# Mutating a nanobody against a response regulatory domain

The target is a response regulatory domain-containing protein from Xanthomonadaceae, possibly just one domain of it. The site combines helix, strand and loop residues, including both ends of the chain.

Target sequence: MKPIRILLIEDNSTDAELIGFELEDAGIHCELVRVELRQELETALERHDWTLAICDSRLPGLGGEDAFALIRQTLPQLPVLFCTGGETDPESPLATTISQAHGHISKDCLSELVPAILKLRLF

Starting nanobody (VHH): QVQLVESGGGSVQAGGSLRLSCAASGRTSSLKLMAWFRQAPGKERENVAVIILNYGLPYYAESVKGRFTISRDNAKNTVYLQMNSLKPEDTAVYYCAAAEGFGLDALDEEDYDYWGQGTQVTVSS

Co-folded model of the target and the binder:
């Protein structure tokens, strides 16, 4: 059974833990690797075996727009799902970036995470 | 342990319909996936349809999209495959399969822990 290799761009340990529990409860066989900082993301993107990325809208010193751009530049075929808290200003550059991603989940509705992954048709 | 039993196979003319059933028994609460596979003579076994049990989400092989529908009756631990607009190339032994988890290759038979014995479907011109 080949694992779904997930790059999780998330600096909040509680949110990362909740995402991990949601995947486990769904029965997804996955390798979940969290990065919290820009340099960790840059290092992680040197791997070419990622199945998808799950991205918070912000990290210390790196906005979600910049994280998405870095992923697009380095691994242009890697699907990206945004997983964000709170409301996003629909007029903001972040809202535009999220609309260009492969999907968007609210942290208030993590039950939507697995359906969103499945819609990527990774299999 | 889980046991799977298929029923509903048979012979039908092209353009006809059949409905397959797969009854699961035993320790079924651990199951996350159920699926139908088929094997035509001289061919490898291939995935036909998958249902993700917790979400009711179906997936179909391209060759059967729009013609086949997978569904589940949670009360009976039974999965169905409604096969419409049948073609001679749908002739195969159809197998029910189930798994306790899934990875990137959920369409691959290696991901499935439990298998039925199969039911023959024959579609004549």
């Amino acid at each position: 059974m080949k694992p779904i290799r997930i790059l999780l761009i998330e600096d909040n340990s509680t949110d990362a833990e909740l995402i991990g529990f949601e995947l486990e409860d769904a029965g997804i066989h996955c390798e979940l690797v969290r990065v919290e900082l820009r340099q960790e993301l840059e290092t992680a993107l040197e791997r070419h075996d990622w199945t998808l990325a799950i991205c918070d809208s912000r990290l210390p010193g790196l906005g979600g727009e910049d994280a998405f751009a870095l992923i697009r530049q380095t691994l242009p075929q890697l699907p990206v799902l945004f997983c964000t808290g709170g409301e996003t200003d629909p007029e903001s550059p972040l809202a535009t970036t999220i609309s260009q991603a492969h999907g968007h989940i609210s942290k208030d509705c993590l039950s939507e995470l697995v359906p969103a992954i499945l819609k990527l048709r990774l299999f | 342990q889980v046991q799977l039993v298929e029923s509903g196979g048979g012979s039908v003319q092209a353009g006809g319909s059949l409905r397959l059933s797969c009854a699961a028994s035993g320790r079924t609460s651990s199951l996350k996936l159920m699926a139908w596979f088929r094997q035509a003579p001289g061919k490898e076994r291939e995935n036909v349809a998958v249902i993700i049990l917790n979400y009711g989400l179906p997936y179909y092989a391209e060759s059967v999209k729009g013609r086949f529908t997978i569904s589940r009756d949670n009360a009976k631990n039974t999965v169905y495959l409604q096969m419409n607009s049948l073609k001679p190339e749908d002739t195969a032994v159809y197998y029910c399969a189930a798994a306790e988890g899934f990875g990137l290759d959920a369409l691959d038979e290696e991901d499935y822990d439990y298998w039925g014995q199969g039911t023959q479907v024959t579609v004549s011109s």

Numbering is sequential along each chain and follows no antibody scheme. All structures and binding changes here come from a computational model judging predicted interfaces, and none is measured. Each step mutates the working design, the best nanobody so far.

## 1. Histidine in place of Lys32

In CDR1, Lys32 hydrogen-bonds to the backbone of target Asp25 and rests against Ala26 and Gly27. Is histidine here likely to harm binding?

Yes, the predicted harm is large, and lysine stays. No reliable bound arrangement emerges; histidine may be too short to reach that backbone.

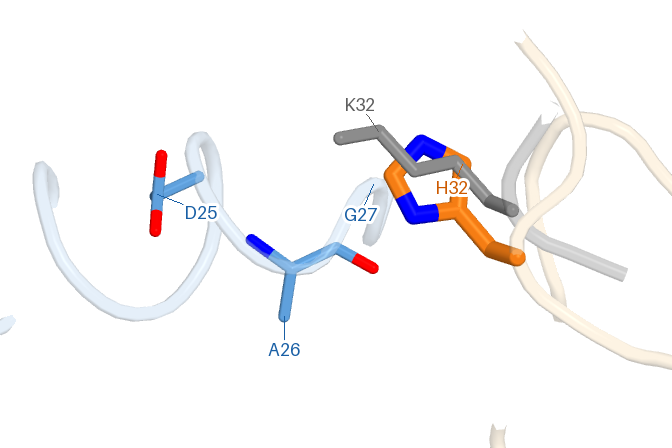
Histidine (new, orange) in place of Lys32 (old, gray), with target Asp25, Ala26 and Gly27 (blue). In every panel, a dashed line is a polar contact in that particular model; the text goes by what most predictions agree on, which may be fewer bonds.

## 2. Glycine in place of Phe102

In CDR3, Phe102 makes backbone-to-backbone hydrogen bonds with target Gly27 and His29 and contacts Gly27, Ile28 and Leu118. Is glycine a neutral change?

No, it is predicted to be very detrimental and is dropped. The complex becomes uncertain, probably because glycine removes a hydrophobic anchor and loosens the loop.

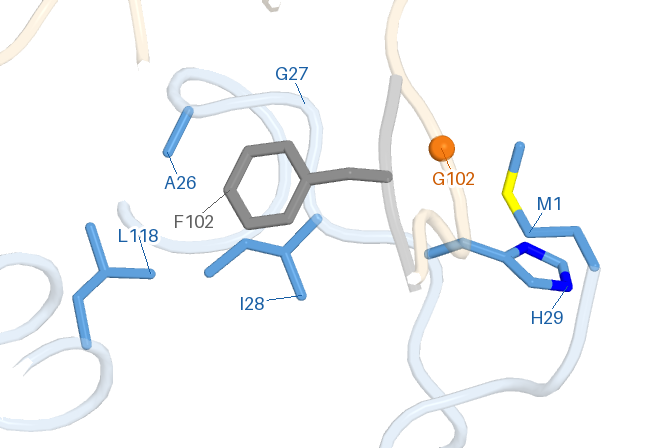
Glycine in place of Phe102, overlaid on the earlier pose, near target Gly27, Ile28 and Leu118.

## 3. Valine in place of Leu57

Leu57, in CDR2, lies against target Pro115 and Leu118. Is valine expected to enhance or reduce affinity?

It is expected to do neither, so leucine stays. Valine reaches only Leu118, suggesting that the Pro115 contact adds little.

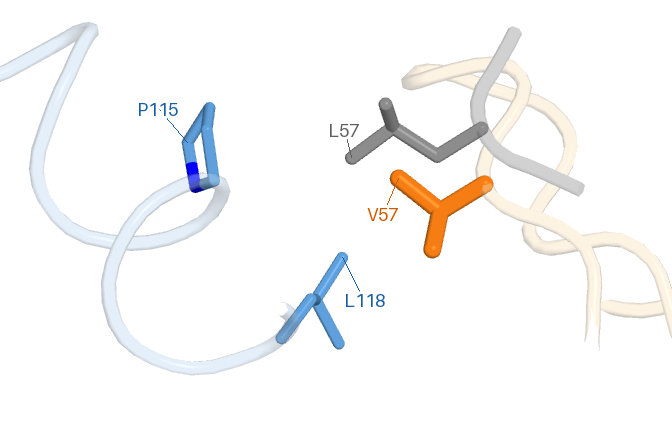
Valine in place of Leu57, with target Pro115 and Leu118.

## 4. Proline in place of Leu104

Leu104, in CDR3, pairs its backbone with that of target Lys2 and touches Lys2, Pro3, Ile4 and Leu122. With proline, is predicted binding up, down or flat?

Far down, and the mutation is discarded. The nanobody has no dependable placement. Proline lacks an amide hydrogen and constrains the backbone, which could disrupt the pairing.

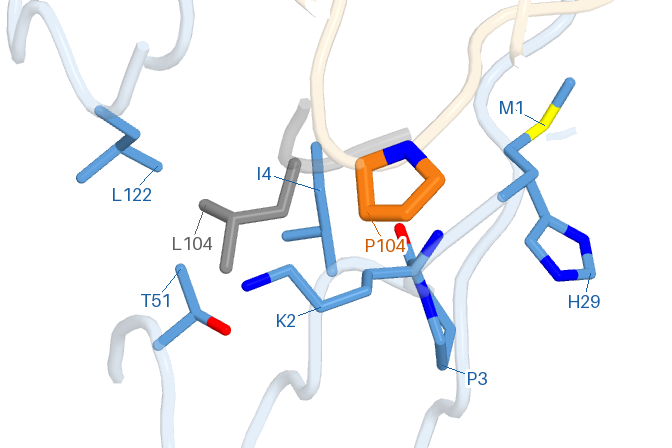
Proline in place of Leu104, overlaid on the earlier pose, near target Lys2, Ile4 and Leu122.

## 5. Isoleucine in place of Leu107

Leu107, in CDR3, leans on target Phe123. Does isoleucine raise predicted binding?

It doesn't; it lowers it, so leucine stays. Isoleucine makes no lasting contact, and binder Asp105 loses its hydrogen bond and packing with target Lys2. Branching nearer the backbone may shift the loop.

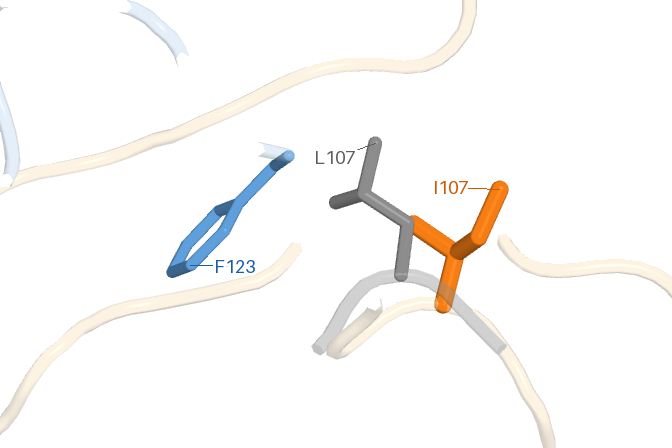
Isoleucine in place of Leu107, with target Phe123.

## 6. Phenylalanine in place of Leu104

Leu104 sits among target Lys2, Pro3, Ile4 and Leu122. Is phenylalanine likely to be harmful?

Yes, likely harmful, and it is not kept. The ring meets target Thr51 instead of Pro3, Ile4 and Leu122. The backbone bond to Lys2 survives, but binder Asp105 lets go of that lysine. The ring seems too bulky for leucine's spot.

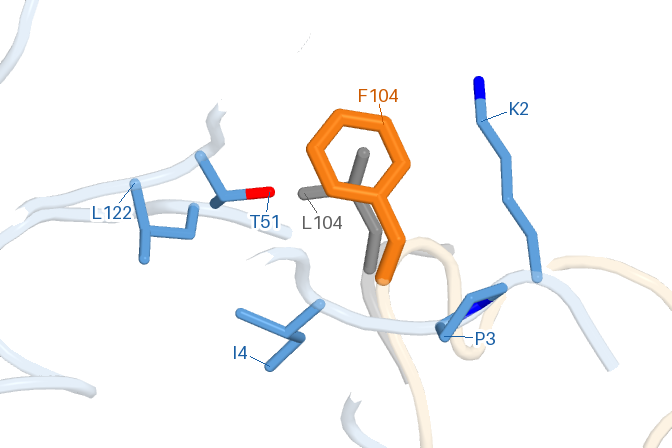
Phenylalanine in place of Leu104, with target Lys2, Ile4, Thr51 and Leu122.

## 7. Valine in place of Leu104

The same leucine spans from target Lys2 to Leu122. Is the shorter valine neutral for binding?

No, it is modelled as detrimental and set aside. Valine keeps the backbone bond and touches Lys2 and Ile4, but binder Phe102 loses its packing with target Gly27, and binder Asp105 its bond to Lys2. Branching at the beta carbon may distort the loop.

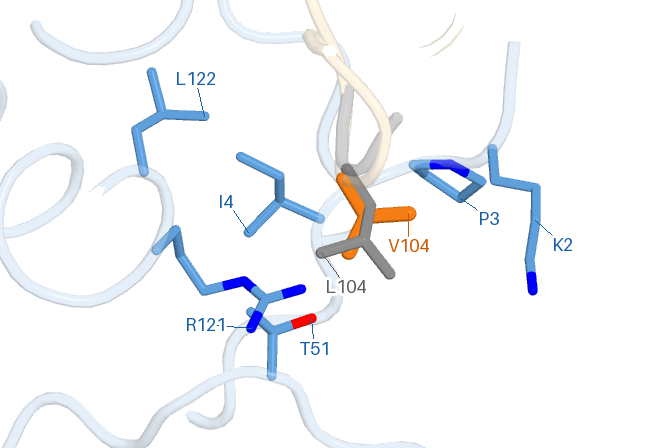
Valine in place of Leu104, with target Lys2, Pro3, Ile4 and Leu122.

## 8. Leucine in place of Ala106

Ala106, in CDR3, touches target Phe123. Should leucine be expected to enhance affinity or reduce it?

It is expected to enhance it, and Leu106 joins the working design. Leucine also meets Phe123 and plausibly covers more of the ring. The gain comes although binder Ile52 loses contact with target Leu118, and binder Tyr59 and Asp105 lose their hydrogen bonds to the target.

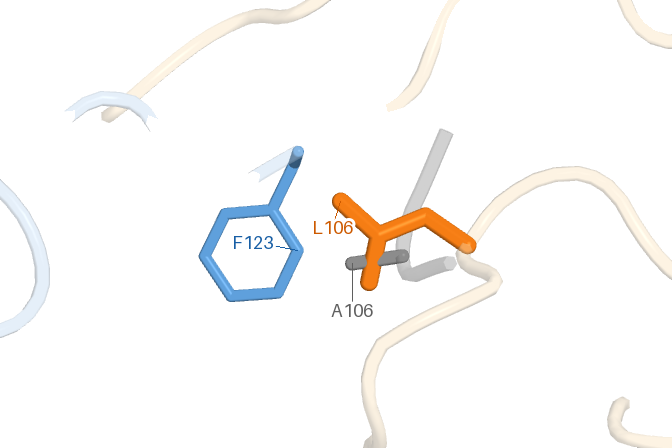
Leucine in place of Ala106, with target Phe123.

## 9. Valine in place of Gly103

Gly103, in CDR3, only grazes target Met1, Lys2, Ile4, His29 and Phe123. Does valine send predicted binding up or down, or leave it flat?

Sharply down, so glycine stays. No trustworthy complex results. Between two residues bonded to the target's backbone, there may be little room for a side chain.

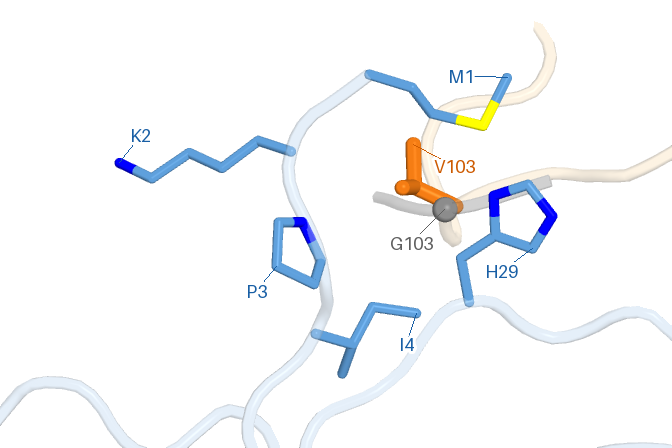
Valine in place of Gly103, with target Met1, Lys2, Pro3, Ile4 and His29.

## 10. Leucine in place of Phe102

Phe102 now contacts target Phe123 as well as Gly27, Ile28 and Leu118. Does leucine raise computed binding?

It doesn't; it lowers it greatly, and phenylalanine remains. The binding geometry is unresolved. Since leucine is also hydrophobic, the ring's size and flatness probably matter.

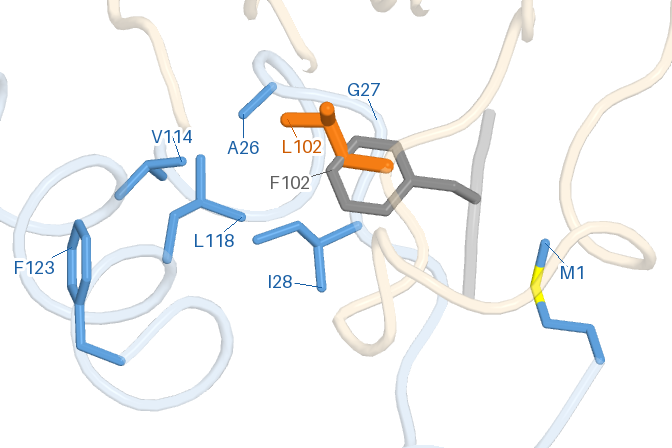
Leucine in place of Phe102, with target Gly27, Ile28, Leu118 and Phe123.

## 11. Threonine in place of Leu104

Leu104 now rests on target Lys2, Ile4 and Leu122, its backbone bond intact. Is threonine likely to hurt binding?

Yes, the predicted loss is severe, and threonine is dropped. The model cannot place this variant with confidence. Threonine branches like valine and adds a hydroxyl, which may suit these largely nonpolar surroundings poorly.

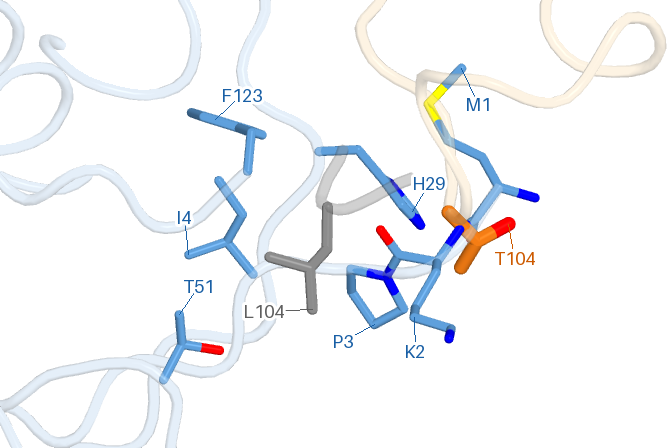
Threonine in place of Leu104, overlaid on the earlier pose, near target Lys2, Pro3 and Ile4.

## 12. Serine in place of Gly103

Gly103 lightly brushes the target's chain ends and His29. Is serine a neutral change?

No, it is predicted to be detrimental, so glycine stays. Serine contacts target Met1, and amid other shifts binder Asn54 gains a hydrogen bond to target Asp25. However, binder Leu104 loses its backbone bond to Lys2 and binder Phe102 leaves Phe123, suggesting that even a small side chain displaces the loop.

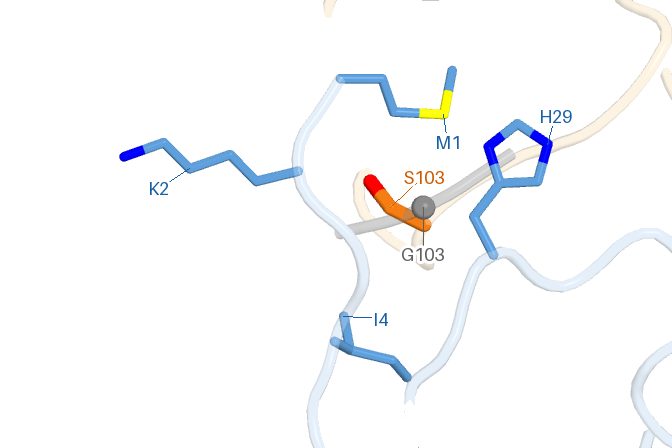
Serine in place of Gly103, with target Met1, Lys2, Ile4 and His29.

## 13. Alanine in place of Leu104

Leu104 bonds to target Lys2 and reaches Ile4 and Leu122. Is alanine expected to enhance or reduce affinity?

It is expected to enhance it, and Ala104 is carried forward with Leu106. Alanine gives up Leu122 but keeps the backbone bond and the contacts with Lys2 and Ile4, while binder Ile52 regains target Leu118. A small, unbranched side chain may let the backbones pair more comfortably.

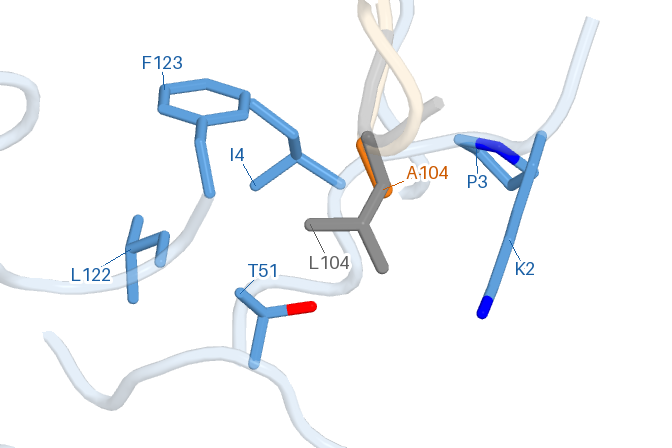
Alanine in place of Leu104, with target Lys2, Ile4 and Leu122.

## 14. Leucine in place of Gly101

Gly101, in CDR3, has only faint contact with target Met1 and Gly27. With leucine, is modelled binding up, down or flat?

About flat, so glycine is retained. Leucine settles against both residues, but the added contact apparently brings no net benefit.

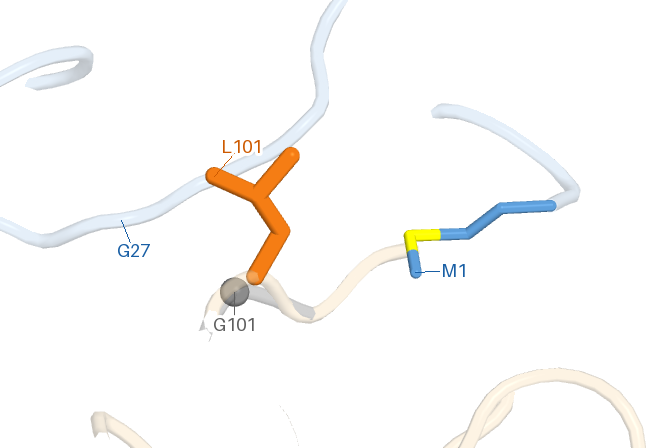
Leucine in place of Gly101, with target Met1 and Gly27.

## 15. Valine in place of Gly103, beside Ala104

Gly103 still skims target Met1, Lys2, Ile4, His29 and Phe123. With a smaller neighbor, does valine raise predicted binding?

It doesn't; it lowers it steeply and is discarded. Again no convincing complex forms, so trimming position 104 seems not to make room here.

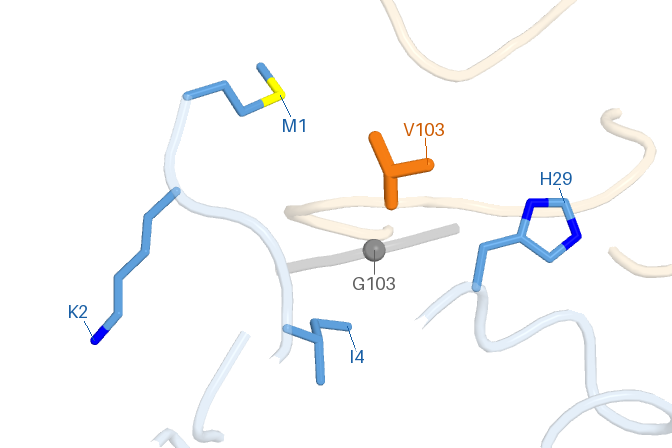
Valine in place of Gly103, with target Met1, Lys2, Ile4 and His29.

## 16. Leucine in place of Gly103

The glycine's light contacts include the target's hydrophobic Met1, Ile4 and Phe123. Is leucine likely to harm binding?

Yes, likely very harmful, and glycine stays. No placement is reliable. Leucine branches farther out than valine, so beta branching alone is unlikely to be the problem.

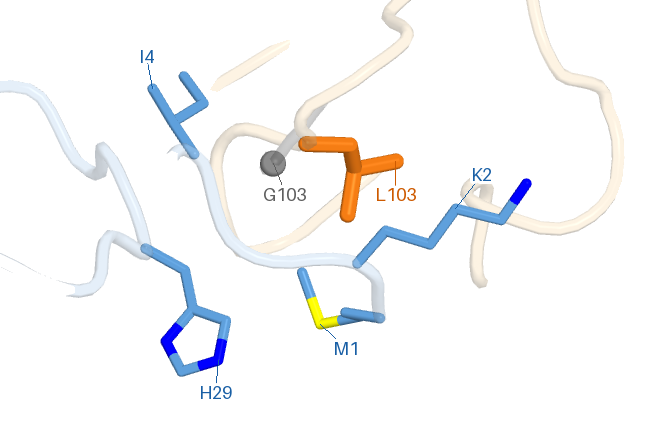
Leucine in place of Gly103, with target Met1, Lys2, Ile4 and His29.

## 17. Asparagine in place of Gly103

Gly103 also lies near the target's polar Lys2 and His29. Is asparagine neutral for binding?

No, it is computed to be strongly detrimental and is not kept. The bound arrangement is uncertain. Polar and nonpolar replacements both lose, pointing to tight space or a backbone shape that favors glycine.

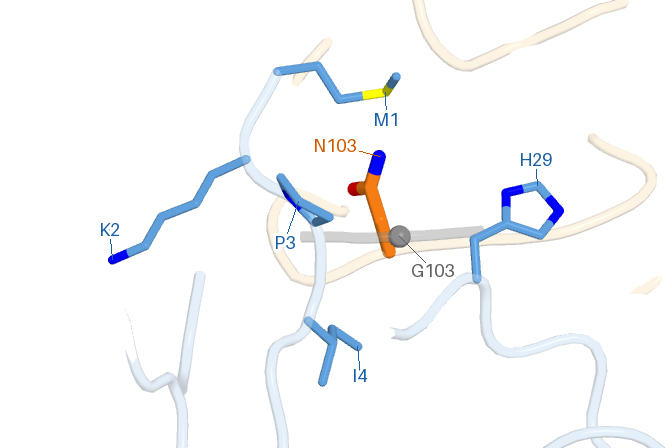
Asparagine in place of Gly103, with target Met1, Lys2, Pro3, Ile4 and His29.

## What this target wants

The best design has alanine in place of Leu104 and leucine in place of Ala106. It is predicted to bind far better than the start, with moderate confidence in its modelled interface.

Final nanobody: QVQLVESGGGSVQAGGSLRLSCAASGRTSSLKLMAWFRQAPGKERENVAVIILNYGLPYYAESVKGRFTISRDNAKNTVYLQMNSLKPEDTAVYYCAAAEGFGADLLDEEDYDYWGQGTQVTVSS

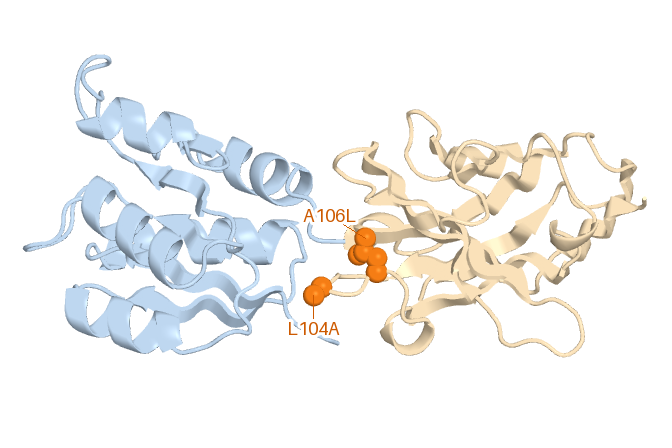
The final complex, with the target pale blue, the nanobody pale orange and the mutated side chains as orange spheres.

The predictions favor a CDR3 that lies backbone to backbone with the target. Binder Phe102 bonds to target Gly27 and His29 while setting an aromatic ring against Ile28, Leu118 and Phe123. Binder position 103 does best as glycine, 104 as a small alanine paired with target Lys2, and 106 as a larger hydrophobic leucine on target Phe123.

Outside CDR3, they favor the binder's long Lys32 reaching the backbone of target Asp25. Binder Ile52, Tyr55, Leu57 and Tyr59 gather around target Leu118, though only position 57 is tested, and it tolerates valine.

The predictions argue against histidine at binder position 32, removing the ring at 102, adding a side chain at 103, using proline, an aromatic ring or beta branching at 104, and isoleucine at 107.